Substitutions in a nanobody designed against a VapC family toxin

The target is a type II toxin-antitoxin system VapC family toxin from a Deltaproteobacteria bacterium: MIFVDSNIPMYAAGKPSEFKEACIQFLLKIEQLKVQAASSVEVLQEILHRFYALRRLQEGVEVYQRFRALPLHFFEIKVEDLDEAKEILISSHHLSSRDAIHLAVMRRNKINKIVTYDRGFLNVKALKVLLPHQV

The starting binder is a nanobody of 116 residues: QVQLQESGGGLVQAGGSLRLSCAASGNISNYLTVGWYRQAPGKEREFVAGIIFDSTMYADSVKGRFTISRDNAKNTVYLQMNSLKPEDTAVYYCAAYDSDNEEYYWGQGTQVTVSS

Co-folded model of the target and the binder:
Amino acid sequence: MIFVDSNIPMYAAGKPSEFKEACIQFLLKIEQLKVQAASSVEVLQEILHRFYALRRLQEGVEVYQRFRALPLHFFEIKVEDLDEAKEILISSHHLSSRDAIHLAVMRRNKINKIVTYDRGFLNVKALKVLLPHQV
Amino acid sequence: QVQLQESGGGLVQAGGSLRLSCAASGNISNYLTVGWYRQAPGKEREFVAGIIFDSTMYADSVKGRFTISRDNAKNTVYLQMNSLKPEDTAVYYCAAYDSDNEEYYWGQGTQVTVSS
């Protein structure tokens, strides 16, 4: 099972590029059930937050709706995930608070693969970091 | 509670055209995804066409000949099939995923037969 980071649906919804095409091809594998994938409600929140901050909320709602419609599981966030994310941030300088939450959710659910363009995850032990085309 | 009804299949000469329709009804989620698949006798079901975000995607075997489109007002997805070949002969299914219930729904299928 592979965890899908927020930059994947954001590139898929973005302007034409090789990154968009790679993300679309990867998301198609999820739709075809060729890849078992998950994400989290924090990823959904991140999409809304980023577009709201950019004053592009309507585009953010569309990205949210498209991503939410895919056949992947969205994990809830628990207080214990935030407790672990806090410890990750204390011990690591490479992850943002949101990325630390993603890692905590992945660990609680025994997921050790992530598809992302975020290089900060490369420093995490026992984590397989994949680009969309490598899936 | 999502129901899919395919229509528009039939017998057609090679080089001909057909347009398939898939109408969705019932308890339709705002997060529903629809795509086209086909299964030839003795073969596994294969992807034909889908809409991912704002992109249309096609199997290599149909690219340039088939066109998927959506009418959101009618909750209907279409597959325009042009330049049909005998190898396009299959039962064509539409499929939808309801993310609220985490359930896949399949239509009954519509037979497409392309004679030489």
């Amino acid at each position: 099972m592979i965890f899908v980071d927020s930059n994947i649906p954001m590139y898929a919804a973005g302007k034409p590029s090789e990154f968009k095409e790679a993300c679309i091809q990867f998301l198609l594998k999820i739709e075809q059930l060729k890849v078992q994938a998950a994400s989290s409600v924090e990823v959904l929140q991140e999409i809304l937050h980023r577009f709201y901050a950019l004053r592009r909320l309507q585009e953010g709602v569309e990205v949210y709706q498209r991503f939410r419609a895919l056949p992947l599981h969205f994990f809830e966030i628990k207080v214990e995930d935030l407790d672990e994310a806090k410890e990750i941030l204390i011990s690591s300088h490479h992850l943002s608070s949101r990325d630390a939450i993603h890692l905590a959710v992945m660990r609680r659910n025994k997921i050790n693969k992530i598809v992302t363009y975020d290089r900060g995850f490369l420093n995490v032990k026992a984590l397989k970091v994949l680009l969309p085309h490598q899936v | 509670q999502v129901q899919l009804q395919e229509s528009g299949g039939g017998l057609v000469q090679a080089g001909g055209s057909l347009r398939l329709s898939c109408a969705a009804s019932g308890n339709i989620s705002n997060y529903l995804t629809v795509g086209w698949y086909r299964q030839a006798p003795g073969k596994e079901r294969e992807f034909v066409a889908g809409i991912i975000f704002d992109s249309t995607m096609y199997a290599d075997s149909v690219k340039g000949r088939f066109t998927i489109s959506r009418d959101n007002a009618k909750n209907t997805v279409y597959l325009q099939m042009n330049s049909l070949k005998p190898e396009d002969t299959a039962v064509y299914y539409c499929a939808a995923y309801d993310s609220d219930n985490e359930e896949y729904y399949w239509g009954q299928g519509t037979q497409v037969t392309v004679s030489s």

The site is largely helical. From the binder's CDR2 loop, Ile52, Phe53 and Met57 cover a mostly nonpolar target surface that includes Ile24, Leu27, Leu28 and Phe67. CDR1 lies along the target helix spanning Tyr64 to Ala69, while CDR3 reaches the end of that helix and the target's loop residues Leu33, Leu70 and Pro71. Numbering is sequential along each chain and follows no antibody scheme. All structures and binding effects here are computed, and would need experiments to confirm them.

Is the candidate carrying F53V predicted to be a better, worse or equivalent binder compared with the start? Far worse. In CDR2, Phe53 nestles among the target's Pro9, Ala12, Ala13, Leu27, Val63, Arg66 and Phe67. With valine there, the binder has no reliable placement on the target. Valine is also nonpolar, but is probably too short to fill this pocket.

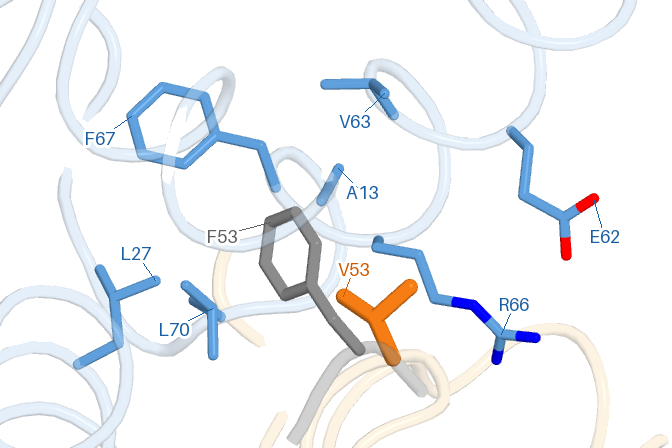
F53V is laid onto the earlier pose, with the old side chain gray, the new one orange and target residues, including Leu27, Val63 and Phe67, blue. The close-ups each come from a single predicted structure, whose polar contacts are dashed; some don't hold up in repeat predictions, and the text doesn't count them.

Relative to the starting design, is Y97M expected to give a tighter or a looser binder? Much looser. The ring of Tyr97, in CDR3, rests against the target's Leu70 and Pro71, and the methionine candidate yields no trustworthy complex. A flexible chain may be a poor replacement for a flat ring, a shape that stacks well on proline.

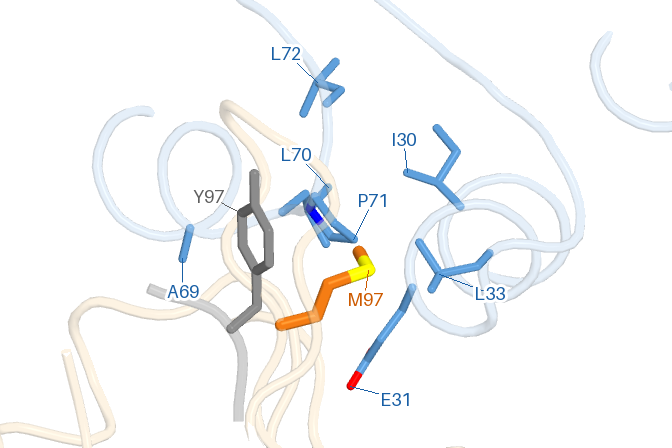
Y97M is overlaid on the earlier pose near the target's Leu33, Leu70 and Pro71.

In which direction does Y97D push predicted binding? Sharply downward. This candidate also fails to dock convincingly. Aspartate removes the ring that covered the target's Leu70 and Pro71, and would bring a charge to a nonpolar patch, where shedding its water is likely to be costly.

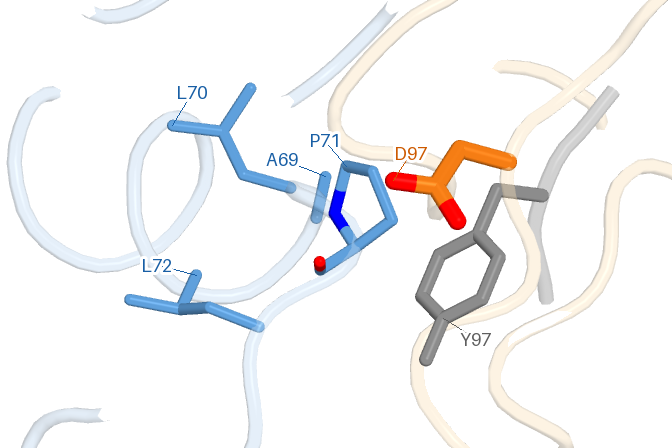
Y97D is placed on the earlier pose beside the target's Ala69, Leu70 and Pro71.

True or false: would S99D be expected to favor binding relative to the start? False; it is predicted to disfavor binding strongly. Ser99, in CDR3, hydrogen bonds to the backbone and side chain of the target's Arg68 and touches Ala69. Aspartate might seem a natural partner for arginine, yet no dependable bound arrangement emerges. There may be too little room for a larger, charged group so near the target's backbone.

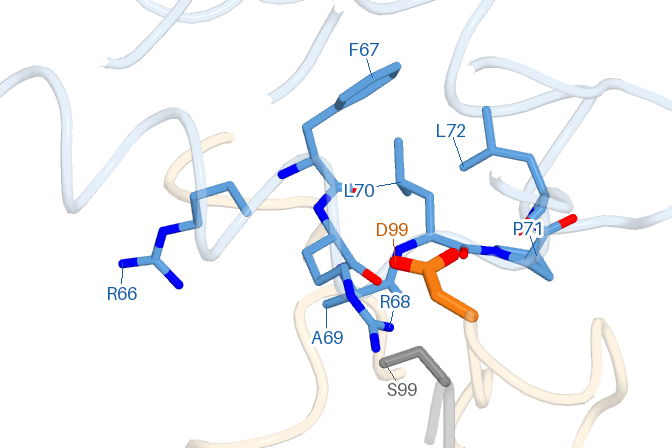
S99D is superimposed on the earlier pose with the target's Arg68, Ala69 and Leu70.

Does L32S make a better, worse or equivalent binder in the prediction? Worse, so the starting design stays. Leu32, in CDR1, only grazes the target's Ala69, and serine just brushes Arg66 and Ala69. The larger changes are elsewhere: the binder's Asp54 gains a salt bridge to the target's Arg66, but the binder's Tyr31 loses its packing against Tyr64, Gln65 and Arg68 on the target helix. Leucine may help hold CDR1 in shape.

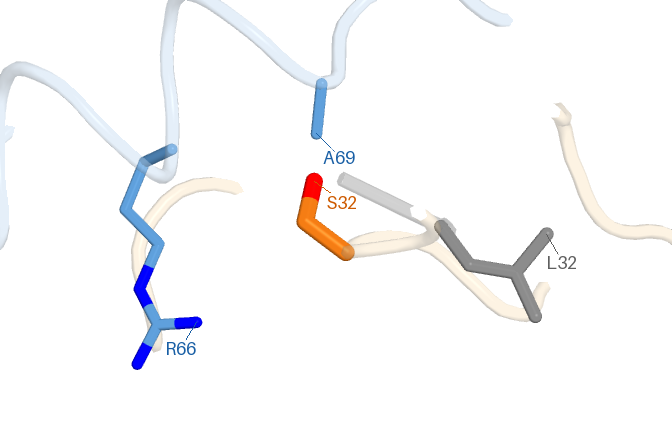
L32S is shown near the target's Arg66 and Ala69, with the old binder laid onto the new pose.

Is the M57V candidate modelled as a tighter or a looser binder than the start? Tighter, and it becomes the best design so far. Met57, in CDR2, lies against the target's Ile24 and Leu28, whereas valine keeps only Leu28. The contacts alone do not explain the gain. One possibility is that a compact nonpolar side chain fits more easily and gives up less freedom of motion on binding.

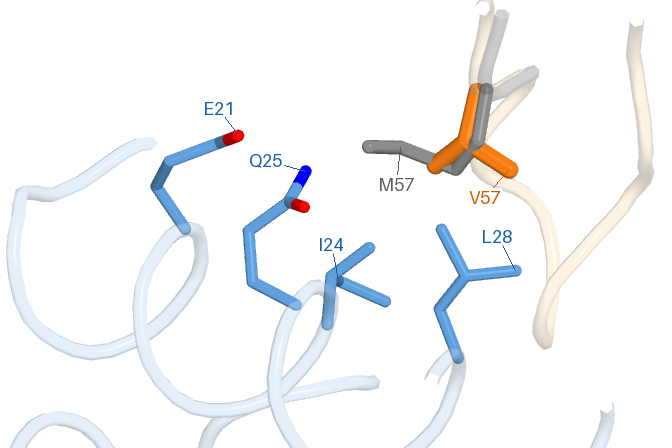
M57V appears beside the target's Ile24, Gln25 and Leu28.

With M57V carried forward, which way does F53L move computed binding? Steeply downward. The binder's Phe53 still occupies the pocket lined by the target's Pro9, Ala12, Ala13, Leu27, Arg66 and Phe67, and the leucine candidate cannot be placed with confidence. Leucine is larger than valine, so its poor showing suggests that the pocket needs the reach or flatness of the ring.

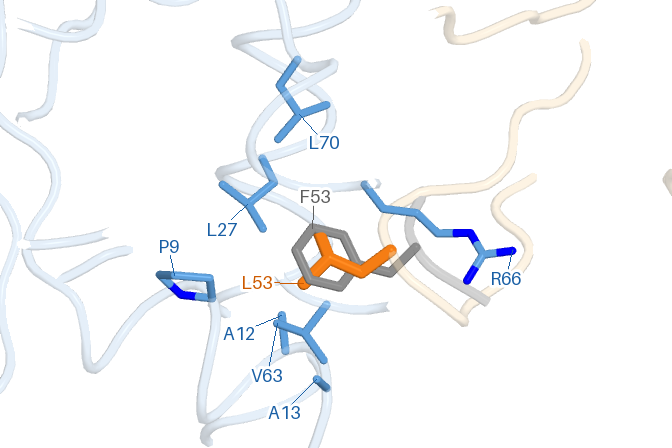
F53L is shown among the target's Pro9, Ala12, Ala13, Leu27 and Arg66.

Is it true that Y97L is predicted to improve on the best design so far? No; it is expected to weaken binding greatly. Leucine could in principle suit the target's Leu70 and Pro71, where the binder's tyrosine rests, but the complex becomes uncertain. As with methionine, nonpolar character alone appears insufficient.

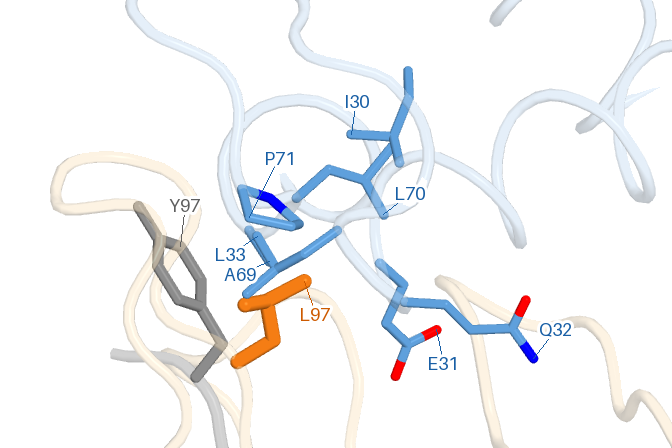
Y97L is laid onto the earlier pose near the target's Leu33, Leu70 and Pro71.

On the design that carries M57V, is F53V predicted to be better, worse or equivalent? Far worse. The binder again gives up the ring that reaches the target's Pro9, Leu27 and Phe67, and again has no well-defined position. The gain at binder position 57 apparently cannot make up for an underfilled pocket.

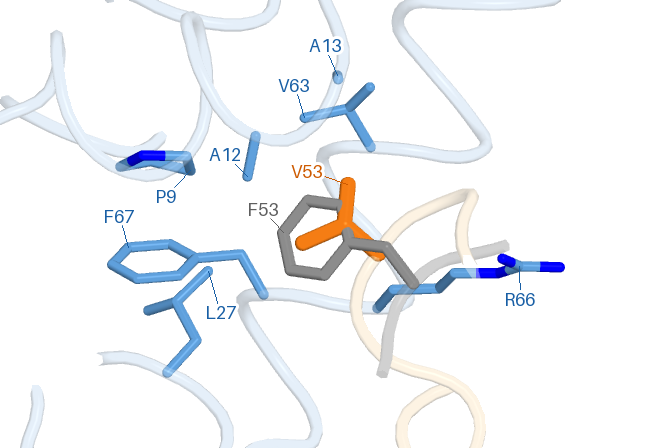
F53V is shown with the target's Pro9, Ala13, Leu27 and Phe67.

Against the best design so far, should I52F bind more tightly or more loosely? Much more loosely, by prediction. Ile52, in CDR2, fits against Ile24, Leu27, Leu28 and Glu31 along a target helix. Phenylalanine leaves no credible docking, perhaps because its ring is too bulky for the space. What suits the binder's position 53 need not suit its neighbor.

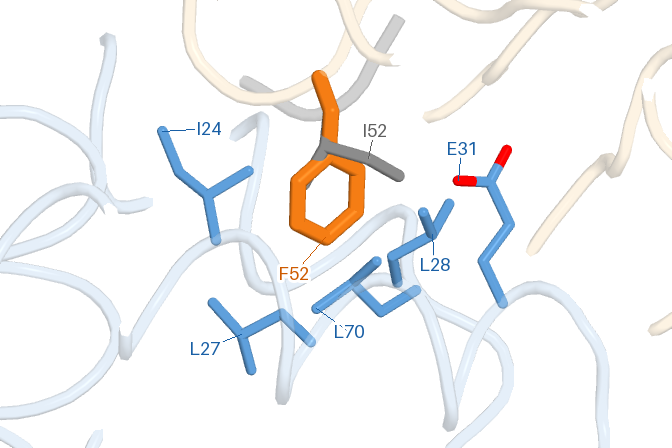
I52F is drawn with the target's Ile24, Leu27, Leu28 and Glu31.

In which direction does Y104G shift modelled binding? Far downward. Tyr104, in CDR3, leans on the target's Leu33 and Pro71, and with glycine the binding geometry is unresolved. Removing the side chain takes away that packing with nothing in exchange, and may also loosen the binder's loop.

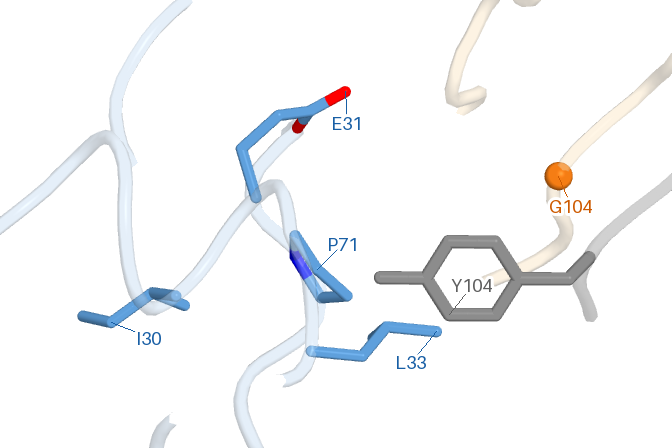
Y104G appears near the target's Glu31, Leu33 and Pro71.

True or false: is D100A expected to favor binding over the best design so far? False; predicted binding is about the same, and the substitution is not kept. Asp100, in CDR3, forms a salt bridge with the target's Arg68, while alanine makes no lasting contact. The bridge seems to add little, possibly because water serves these charges nearly as well as they serve each other.

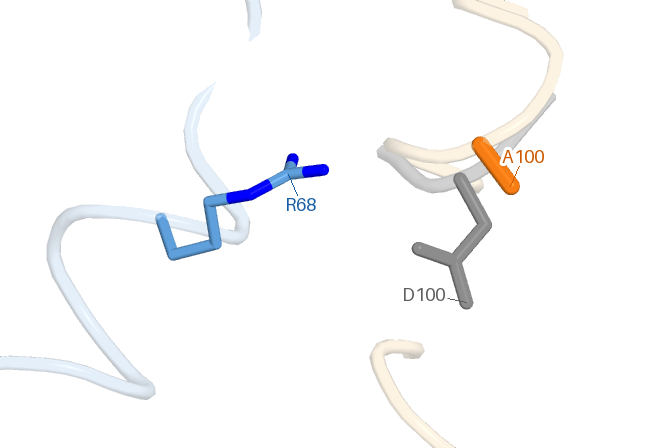
D100A is shown with the target's Arg68.

How does Y31L fare as a predicted binder: better, worse or equivalent? Roughly equivalent, so tyrosine stays. Tyr31, in CDR1, lies on the target's Gln65, Arg68 and Ala69, and leucine retains only Ala69. The binder also loses the hydrogen bond from Ser99 to the target's Arg68 side chain and the packing of Tyr104 on the target's Pro71, while its Tyr97 gains contact with the target's Ala69. The lost contacts may be minor, or offset by the new one.

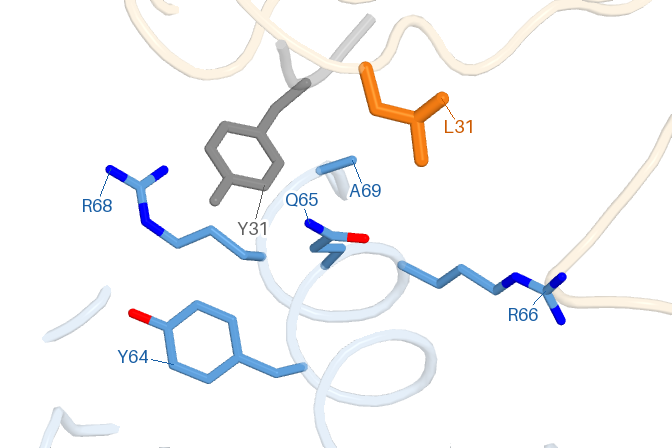
Y31L is drawn beside the target's Gln65, Arg68 and Ala69.

Relative to the best design so far, is the S99G candidate computed to bind more tightly or more loosely? Much more tightly, and S99G is carried forward with M57V. Serine's hydrogen bonds to the target's Arg68 and its contact with Ala69 give way to a hydrogen bond from the glycine backbone to Arg68. In CDR1, Asn30 now meets the target's Gln65, and the backbones of the binder's Asn30 and Leu32 hydrogen bond to the target's Arg66. The salt bridge from the binder's Asp100 drops out. Removing the side chain may let the loops settle more closely on the helix, which would also fit the poor result with the larger aspartate.

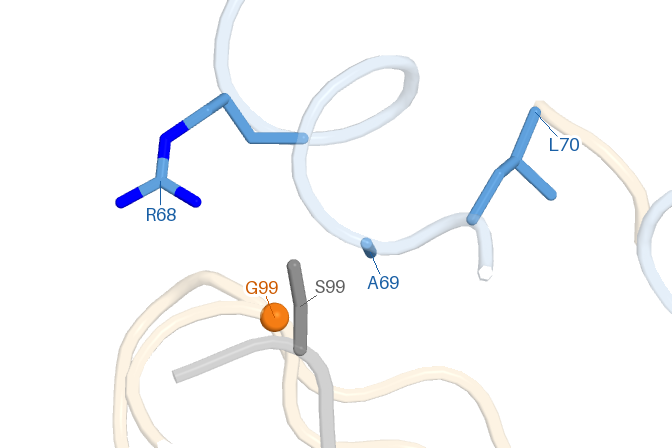
S99G appears alongside the target's Arg68, Ala69 and Leu70.

Which way does V57H push the predicted binding of this updated design? Strongly downward. The binder's valine touches the target's Leu28, and histidine reaches Ile24 as well. The binder's Asp54 and Asp100 gain salt bridges to the target's Arg66 and Arg68, respectively, and its Glu102 gains a hydrogen bond to the target's His73. However, the CDR1 contacts that arrived with S99G disappear. A bulkier, more polar side chain may shift the binder out of its closer fit, at a cost the added contacts do not repay.

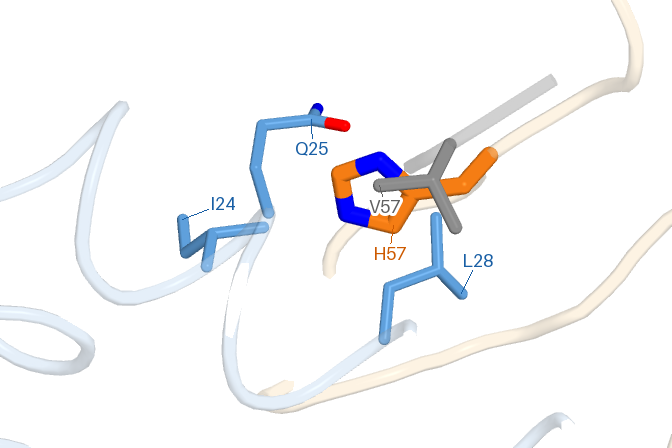
V57H is shown next to the target's Ile24, Gln25 and Leu28.

True or false: would Y97E be expected to strengthen binding over the best design so far? False; predicted binding is far weaker. The binder's Tyr97 now covers the target's Ala69, Leu70 and Pro71, and glutamate produces no reliable complex. Though longer than aspartate, it probably has the same drawbacks of a missing ring and a charge facing nonpolar groups.

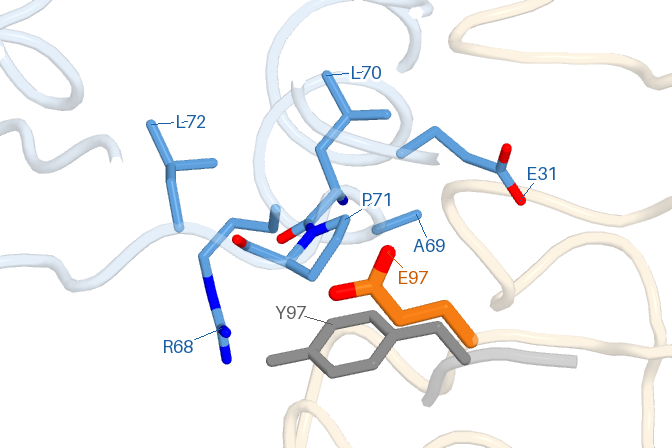
Y97E is overlaid on the earlier pose with the target's Ala69, Leu70 and Pro71.

Is Y104R predicted to be better than, worse than or equivalent to the best design so far? Better, and it is kept. The binder's tyrosine packs against the target's Leu33 and Pro71, whereas arginine forms a salt bridge with the target's Glu31 and a hydrogen bond to that residue's backbone. Unlike glycine, arginine offers something in exchange for the lost packing, which plausibly explains their opposite outcomes.

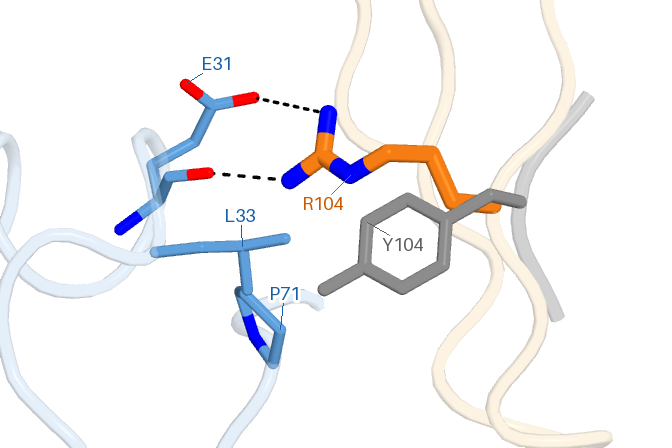
Y104R is drawn with the target's Glu31, Leu33 and Pro71.

The best design overall carries M57V+S99G+Y104R, has a confidently modelled interface and is predicted to bind far better than the start: QVQLQESGGGLVQAGGSLRLSCAASGNISNYLTVGWYRQAPGKEREFVAGIIFDSTVYADSVKGRFTISRDNAKNTVYLQMNSLKPEDTAVYYCAAYDGDNEERYWGQGTQVTVSS

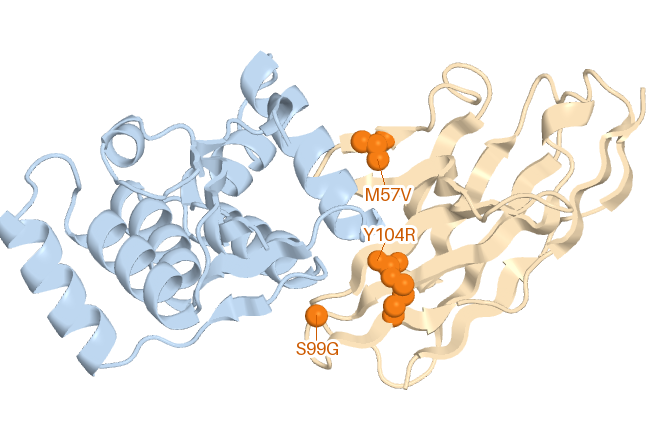
The whole final complex shows the target in pale blue and the binder in pale orange, with M57V+S99G+Y104R as orange spheres.

Against this target, the predictions favor a binder anchored by well-fitted nonpolar side chains. Its Phe53 fills the pocket around the target's Ala13, Leu27 and Phe67, its Tyr97 covers the target's Ala69, Leu70 and Pro71, and its Ile52 fits the target helix bearing Ile24 and Leu28. Around these anchors, they favor a compact valine at binder position 57, glycine at 99, where the target's backbone is close, and at 104 an arginine that can reach the target's Glu31. The binder's Leu32 appears worth keeping despite its slight side-chain contact, while Tyr31 tolerates leucine and Asp100 tolerates alanine.

The predictions disfavor giving up the ring at binder position 53 or 97, even for another nonpolar side chain. They also disfavor acidic residues at 97 or 99, phenylalanine at 52, histidine at 57 and glycine at 104. Extra salt bridges do not appear to help when they come at the expense of CDR1's fit along the target helix.